# Side-chain swaps in a nanobody against an acidic helical surface

The target is a Rho termination factor N-terminal domain-containing protein from Araneoidea, and the sequence here may cover just one domain of it.

Target sequence: MAGIAKLKKDELKLVAEEIGLAVTESMKKSEIRRLIEESEVFINDNETVQDAIDQVLEEKKNQKSDQDGQIELERLKLERIKVELELAQLKANNTGISFDHGRKNETEVSMEVLIKSI

The site is mostly helical and strongly acidic, with glutamates and aspartates surrounding a few nonpolar side chains. The binder is a 122-residue nanobody.

Starting binder: QVQLVESGGGLVQPGGSLRLSCAASGFTSIHHPTGWYRQAPGKQRELVARFFASGRERYADSVKGRFTISGDNAKNTVYLQMNSLKPEDTAVYYCNAYAYSAEDPRRGYRYWGQGTQVTVSS

Folding the sequences together gives this model.
């Protein structure tokens, strides 16, 4: 059972607001916790406070999971762009070396090594 | 004086719908959790739905998907829309709210309405 003792300040603020308590911008974490713990609803209807805690934590978990997914998607897009840029650079180099007599193209060897190193 | 008045109960056939209202008076700008509870004959009063100050909602498992709690802060009223009613929903429905002391918001009282009868029967 999640209690209020482990909640962060922003979570405590959200819980207090859910149960109708006024929180000011100047209140410290400890002041918000005490406001909740001394409230009538905490003392006499603890089930309601537990429901509020659960709701706040679930909403934050869902928001973080959505944000983490979006960050990972953007990271993958950037990695794709990096690979495409490297490939375009290799193609430009290969075009400029196409007439090397009697030797295998160094750009072609470098591309094979790069692919293997990935 | 602080008063909660439920209305909207009645007799309805299985599968029918009702909308309960809980009007609050004597409250001075109080925005803390309200709820709907019900009590069937010979049973304990049980939570049906809870409405938090933010507008967030919680439901008993037995009513999820069928009942919806909502509020109108301008009218100081909380509603319970009950759809797909079943005979086991037959009960007296009560709303509750808190009134906090103006001097110390940590001190307050839990208030209940008189109740409104809901009967689901063919």
């Amino acid at each position: 059972m999640a209690g209020i003792a482990k909640l962060k300040k922003d979570e405590l603020k959200l819980v207090a607001e859910e149960i109708g308590l006024a929180v000011t911008e100047s209140m410290k974490k400890s002041e918000i916790r005490r406001l909740i713990e001394e409230s009538e609803v905490f003392i006499n209807d603890n089930e309601t406070v537990q429901d509020a805690i659960d709701q706040v934590l679930e909403e934050k978990k869902n928001q973080k999971s959505d944000q983490d997914g979006q960050i990972e998607l953007e990271r993958l897009k950037l990695e794709r762009i990096k690979v495409e840029l490297e490939l375009a650079q290799l193609k430009a180099n290969n075009t400029g070396i196409s007439f090397d007599h009697g030797r295998k193209n160094e750009t072609e060897v470098s591309m094979e090594v790069l692919i293997k190193s990935i | 004086q602080v008063q909660l008045v439920e209305s909207g109960g009645g007799l309805v056939q299985p599968g029918g719908s009702l909308r309960l209202s809980c009007a609050a008076s004597g409250f001075t700008s109080i925005h803390h959790p309200t709820g709907w509870y019900r009590q069937a004959p010979g049973k304990q009063r049980e939570l049906v739905a809870r409405f938090f100050a933010s507008g967030r909602e919680r439901y008993a498992d037995s009513v999820k998907g069928r009942f919806t709690i909502s509020g109108d802060n301008a009218k100081n009223t909380v509603y319970l829309q009950m759809n797909s009613l079943k005979p086991e929903d037959t009960a007296v429905y009560y709303c509750n709210a808190y009134a906090y002391s103006a001097e110390d918001p940590r001190r307050g009282y839990r208030y209940w309405g008189q109740g409104t009868q809901v009967t689901v029967s063919s």

Numbering is sequential along each chain, with no antibody scheme applied. Every structure and outcome here comes from a model prediction, not an experiment.

Initially, the binder's CDR2 lies against target Glu18 and the stretch from Asp45 to Gln55. CDR1 touches target Ile19 and Thr48, while CDR3 reaches Leu21, Glu38, Glu40, Val41 and Asp45. Each variant is built on the running best and compared with it.

## 1. F52P

Predicted affinity after F52P stands below that of the starting design. Phe52 in CDR2 rests against target Glu18, Asp51 and Ala52, whereas the proline variant cannot be placed reliably. Proline removes the broad aromatic surface and restricts the backbone, and either could unsettle this loop.

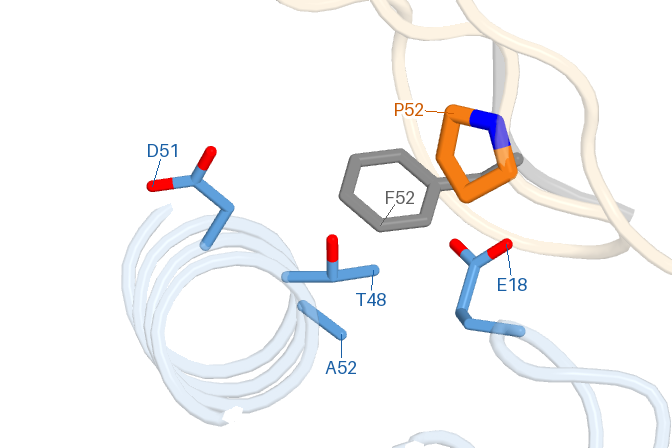
F52P overlaid on the earlier pose, with the old side chain in gray, the new one in orange and target Glu18, Thr48, Asp51 and Ala52 in blue. Only one of the repeated predictions is pictured each time, with dashes for its possible hydrogen bonds; the text goes by what most predictions agree on, which may be fewer bonds.

## 2. G108R

With G108R, modelled affinity holds roughly steady. Gly108 in CDR3 only grazes target Glu40, while arginine hydrogen-bonds to the target's Ile19 backbone and lies against Gly20. Binder Arg107 also pairs with Glu40. However, the binder's Arg50 loses its salt bridge to Asp45, and its Tyr98 and Arg106 stop packing against Glu40 and Glu38, respectively. Gains and losses seem to cancel, and Gly108 stays.

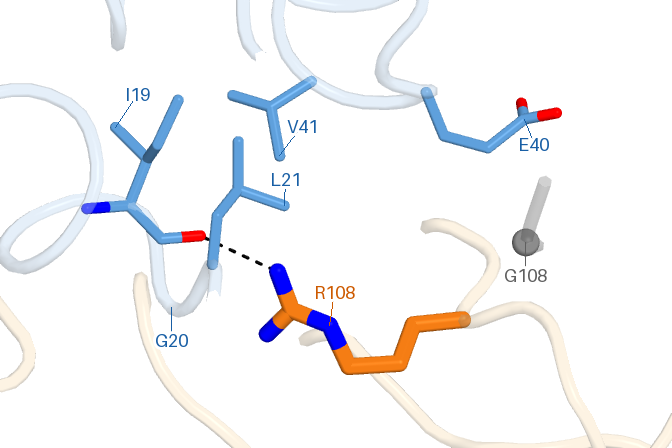
G108R beside target Ile19, Gly20 and Glu40.

## 3. S54H

Following S54H, the complex is predicted to be less stable. Ser54 in CDR2 holds target Glu18 with two hydrogen bonds, one through the backbone. Histidine yields no dependable binding arrangement, perhaps because its ring cannot reproduce serine's close geometry.

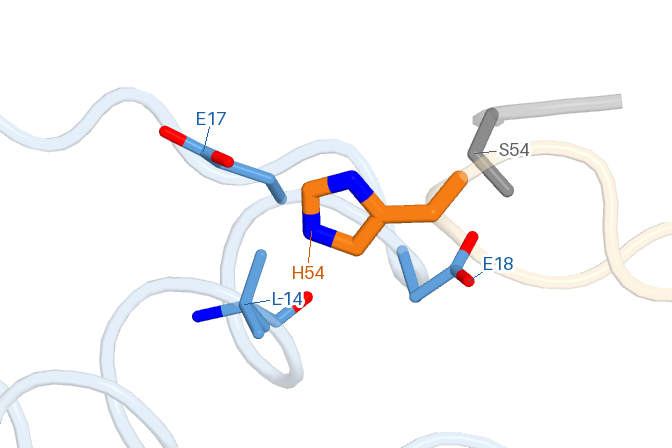
S54H overlaid on the earlier pose, near target Leu14, Glu17 and Glu18.

## 4. F52L and R110D

Together, F52L and R110D are predicted to hurt binding. Leucine offers less surface than the Phe52 ring, and aspartate puts a negative charge where CDR3's Arg110 pairs with target Asp45. The model finds no convincing placement, and either swap could be responsible.

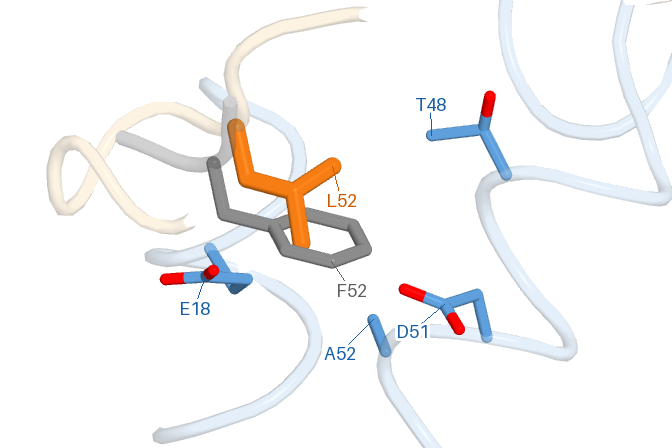
F52L with target Glu18, Thr48, Asp51 and Ala52.

## 5. R50Y and Y98R

Computed affinity after R50Y and Y98R stands below that of the running best. Arg50 in CDR2 forms salt bridges with target Asp45, Glu47 and Asp51 and hydrogen-bonds to Thr48. Tyr98 in CDR3 covers target Glu40, Val41 and Asp45, hydrogen-bonding to the last. Exchanging them preserves net charge but leaves the pose uncertain, which suggests that the location of the charge matters.

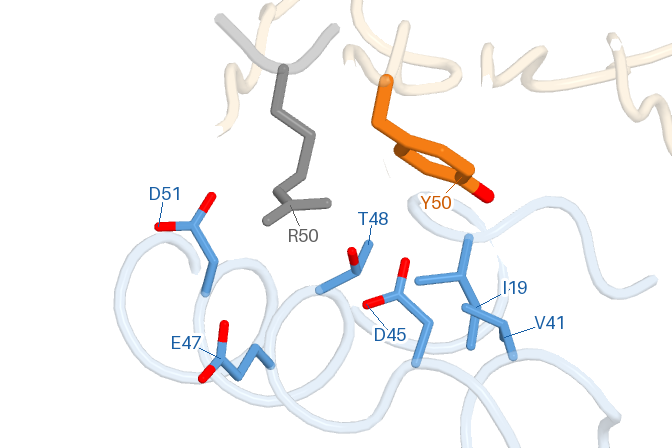
R50Y among target Asp45, Glu47, Thr48 and Asp51.

## 6. S54D

S54D lowers the binder's modelled affinity. Serine's hydroxyl can donate a hydrogen bond to target Glu18, whereas aspartate brings a like charge, and no clear pose emerges. Taken with the histidine result, this suggests the position suits a small, neutral donor.

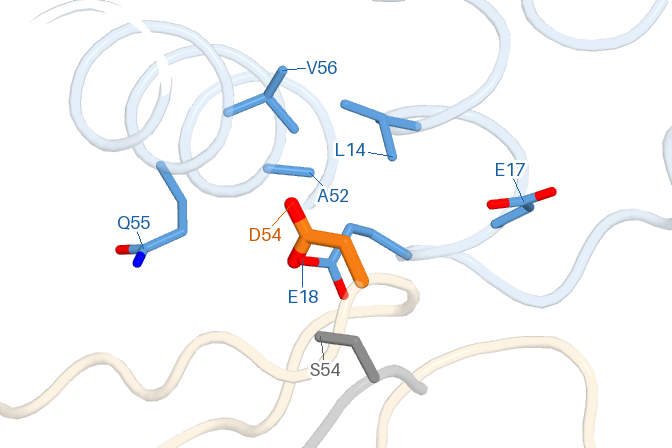
S54D overlaid on the earlier pose, near target Glu17, Glu18 and Gln55.

## 7. S54D and R58Y

With S54D and R58Y, the predicted complex is less stable. Besides disturbing the Glu18 contact, this variant replaces CDR2's Arg58, which hydrogen-bonds to target Gln55. Its placement is again unreliable. Since S54D already does that alone, all we learn about tyrosine is that it offers no rescue.

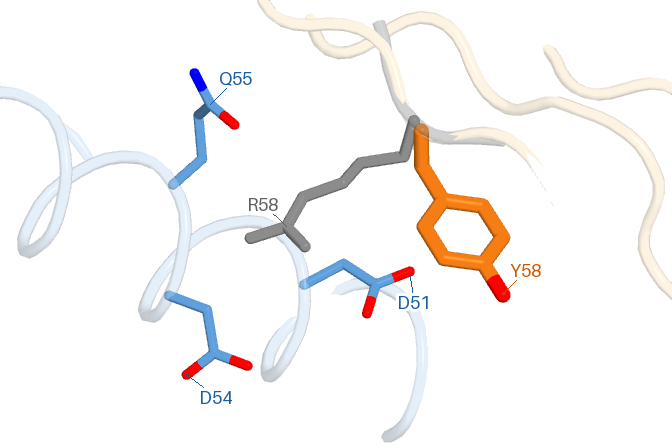
R58Y overlaid on the earlier pose, beside target Asp51, Asp54 and Gln55.

## 8. R50K

R50K is predicted to be detrimental to binding. Lysine keeps the positive charge, yet the model cannot settle on a pose. Arginine's flat guanidinium group donates hydrogen bonds in several directions, so it probably serves the target's three nearby acids and Thr48 better than a single amine can.

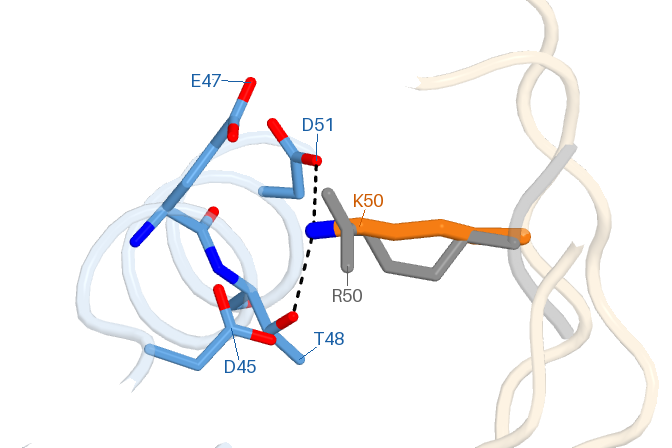
R50K facing target Asp45, Glu47, Thr48 and Asp51.

## 9. H32G

Predicted affinity after H32G stands above that of the running best. Both histidine and glycine at this CDR1 position only brush target Ile19 and Gly20, and binder Arg50 even loses its salt bridge to Asp45. The contacts don't explain the gain, though glycine may let the loop sit more comfortably. H32G is carried forward.

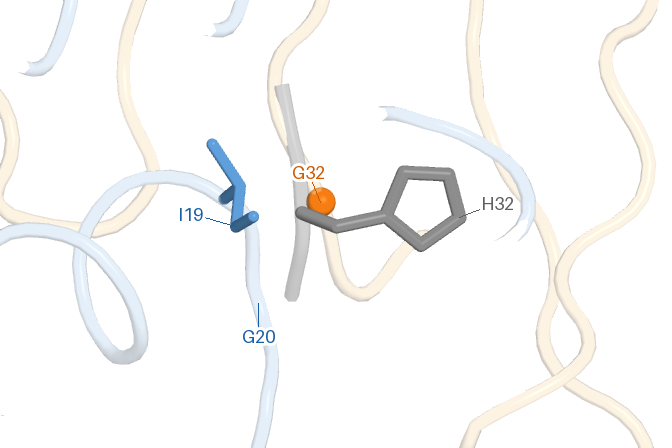
H32G next to target Ile19 and Gly20.

## 10. R110E

With R110E, computed affinity falls sharply. Arg110 lies against target Asp45 and forms a salt bridge with it, while the glutamate variant has no trustworthy pose. In this background, trading attraction for repulsion is the likely cause.

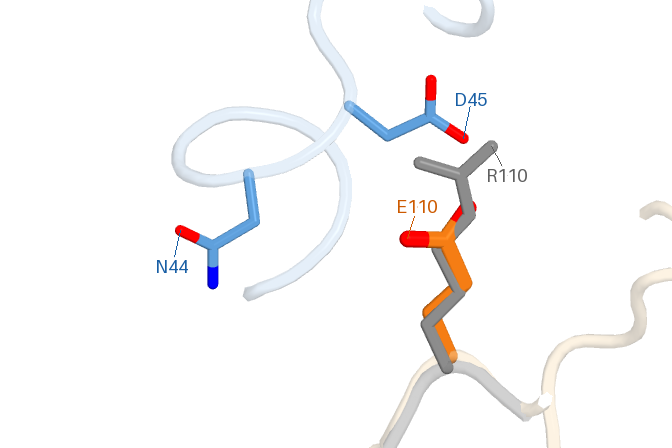
R110E overlaid on the earlier pose, near target Asn44 and Asp45.

## 11. P33L and R110E

Following P33L and R110E, the complex is predicted to be more stable. Leu33 in CDR1 keeps proline's contacts with target Ile19 and Thr48 and also reaches Val41. Instead of pairing with Asp45, position 110 now packs against and hydrogen-bonds to target Asn44, and makes a backbone hydrogen bond with Glu40.

Target Asp45 gains a hydrogen bond from framework Tyr37 and regains its salt bridge with binder Arg50, which lets go of Asp51. Binder Phe52 trades Ala52 for Thr48, and Ser54 loses its backbone bond to Glu18.

R110E alone scored out very differently, so leucine evidently changes what fits, plausibly by filling the nonpolar patch. P33L is not tested alone, so whether glutamate helps or is merely tolerated remains open. Both swaps are kept.

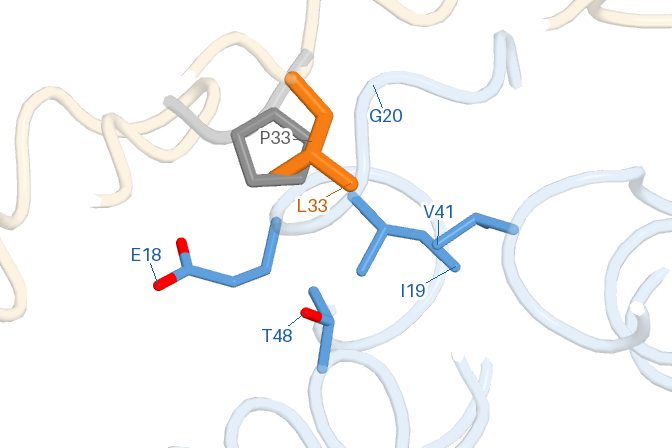
P33L with target Ile19, Val41 and Thr48.

## 12. L33H and Y100V

L33H with Y100V is predicted to be strongly detrimental, and the model no longer places the binder with any certainty. Histidine brings a polar ring to Leu33's spot against target Ile19 and Val41. CDR3's Tyr100 only skims target Gly20 and Ala22 at this stage, so position 33 is the likelier cause, although the swaps aren't separated.

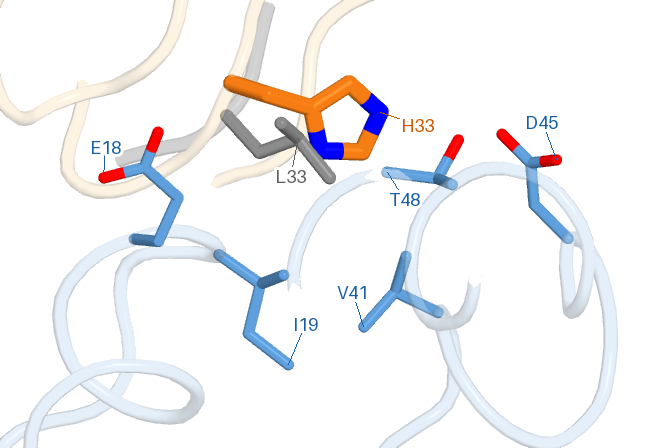
L33H among target Ile19, Val41 and Thr48.

## 13. R106Y

Modelled affinity after R106Y stands above that of the running best. By now Arg106 in CDR3 makes only glancing contact with target Leu35, and tyrosine makes no lasting contact at all. Elsewhere, binder Ser54 recovers its backbone bond to Glu18, and Tyr100 hydrogen-bonds to the target's Ala22 backbone. The benefit looks indirect, perhaps through the shape of the loop. R106Y joins the running best.

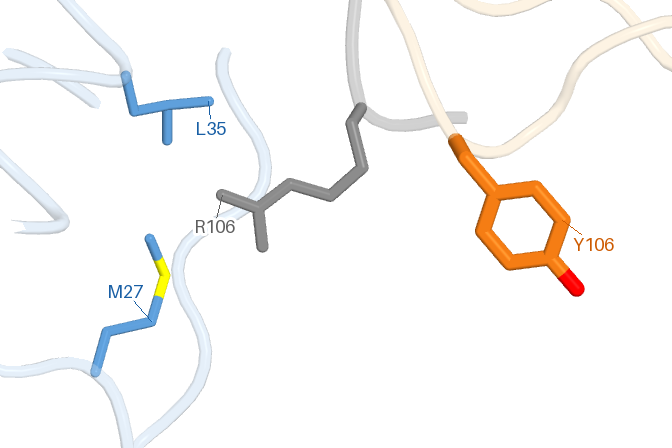
R106Y near target Met27 and Leu35.

## 14. R58L

With R58L, predicted affinity drops steeply. In the running best, Arg58 both lies against target Asp51 and forms a salt bridge with it. Leucine retains only the packing, and the binder shifts, losing the backbone bonds involving its Ser54 and Tyr100 and the contact of its Tyr109 with Glu40. The charge pair appears to help position the whole interface.

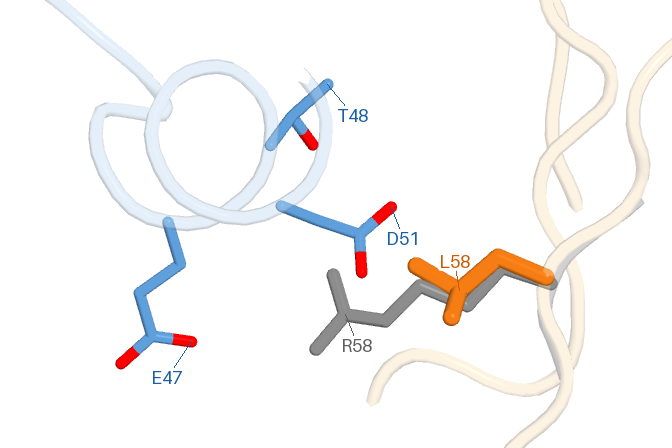
R58L beside target Glu47, Thr48 and Asp51.

## 15. F52W

Following F52W, the computed complex is much less stable. Tryptophan touches the same target residues as phenylalanine: Glu18, Thr48 and Asp51. But binder Arg50 loses its hydrogen bond to Thr48, and Arg58 stops packing against Asp51. The larger ring probably crowds its neighbors without reaching anything new.

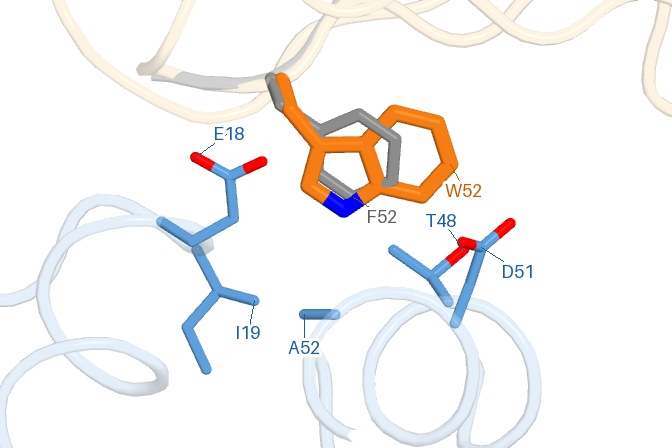
F52W with target Glu18, Thr48 and Asp51.

## 16. R50S and Y109T

R50S with Y109T is predicted to harm binding badly. Ser50 scarcely reaches target Thr48 and cannot keep arginine's salt bridge to Asp45, while Thr109 in CDR3 gives up tyrosine's contact with Glu40. Binder Ser54 also loses its backbone bond. New links from binder Arg58 to Thr48, Tyr100 to the Gly20 backbone and Arg107 to Glu38 don't compensate. Both swaps shorten a contacting side chain, so both may contribute.

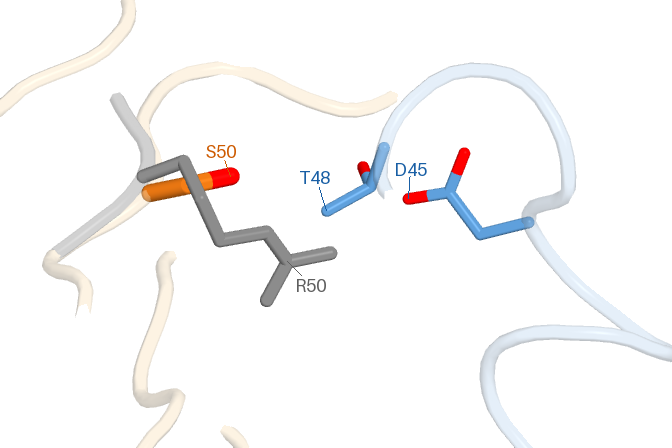
R50S near target Asp45 and Thr48.

## 17. R56Y and R58Y

Predicted affinity after R56Y and R58Y stands far below that of the running best. Arg56 in CDR2 forms salt bridges with target Glu18 and Asp51 and rests against Gln55, while Arg58 also pairs with Asp51. With two tyrosines, no credible pose remains. Neutral rings presumably cannot replace the positive charge on this acidic stretch, though each swap's share is unknown.

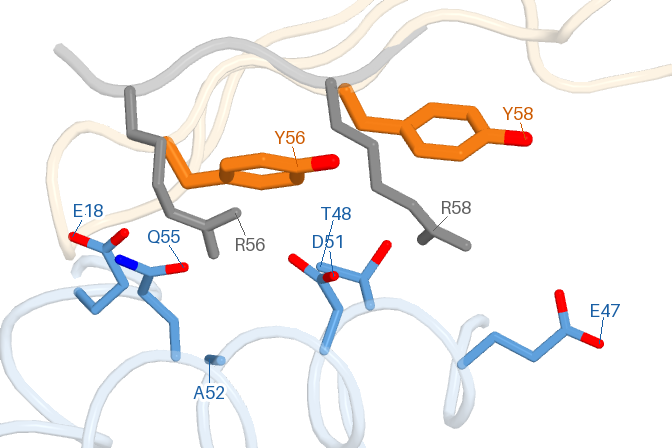
R56Y and R58Y overlaid on the earlier pose, with target Glu18, Asp51 and Gln55.

## 18. Y98R

With Y98R, modelled affinity falls a long way. Tyr98 lies over target Glu40 and Val41. Arginine still touches Val41 and adds a salt bridge to Glu40, but binder Tyr109 loses its packing there, Glu110 its backbone bond to Glu40, and Ser54 its backbone bond to Glu18. The new charge pair seems to cost more in surrounding fit than it returns.

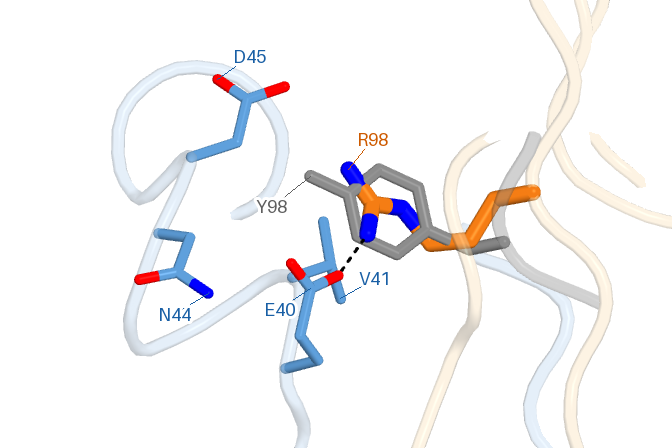
Y98R beside target Glu40, Val41, Asn44 and Asp45.

## 19. L33M

Following L33M, the complex is predicted to be less stable. Methionine touches target Ile19, Val41 and Thr48 just as leucine does, but binder Arg50 loses its hydrogen bond to Thr48 and Ser54 its backbone bond to Glu18. Leucine's branched, less flexible shape may seat the binder more precisely.

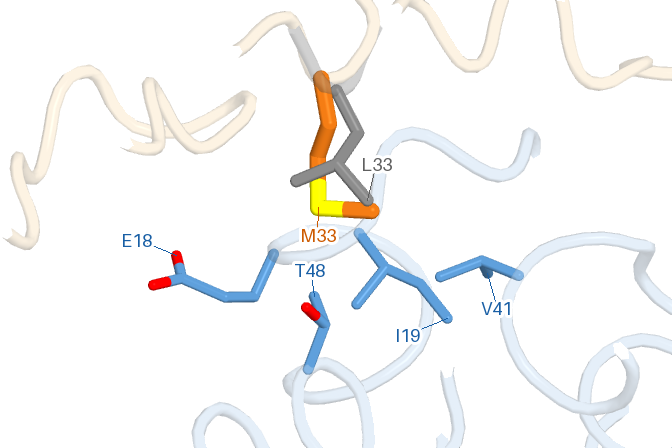
L33M among target Ile19, Val41 and Thr48.

## What this target wants from a binder

The best design overall is variant 13, carrying H32G, P33L, R106Y and R110E. It is predicted to bind far better than the start, with a confidently modelled interface.

Final binder: QVQLVESGGGLVQPGGSLRLSCAASGFTSIHGLTGWYRQAPGKQRELVARFFASGRERYADSVKGRFTISGDNAKNTVYLQMNSLKPEDTAVYYCNAYAYSAEDPYRGYEYWGQGTQVTVSS

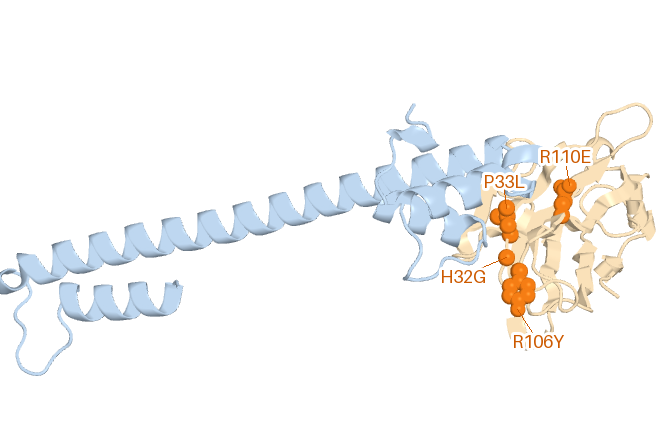
The final complex, with the target in pale blue, the binder in pale orange and side chains that differ from the start as orange spheres.

The predictions favor a positively charged CDR2. Binder Arg50 engages target Asp45 and Thr48, Arg56 spans Glu18 and Asp51, and Arg58 reinforces Asp51. Among them, position 52 suits a phenylalanine-sized ring and position 54 a small hydroxyl directed at target Glu18.

Next to that, they favor leucine at binder position 33 against target Ile19, Val41 and Thr48, and tyrosine at 98 over Glu40 and Val41. In the final model, binder Tyr100 meets Leu21 and Ala22, while Arg107 and Tyr109 flank Glu40. Gly32 and Tyr106 appear to help indirectly, and Glu110 is favored only in the company of Leu33.

They argue against replacing the CDR2 arginines (even with lysine at 50), resizing Phe52, putting bulk or negative charge at 54, and using methionine or probably a polar ring at 33. Acidic as the target is, extra arginine brings no predicted gain at 108 and a large loss at 98, so a new salt bridge should be weighed against the contacts it displaces.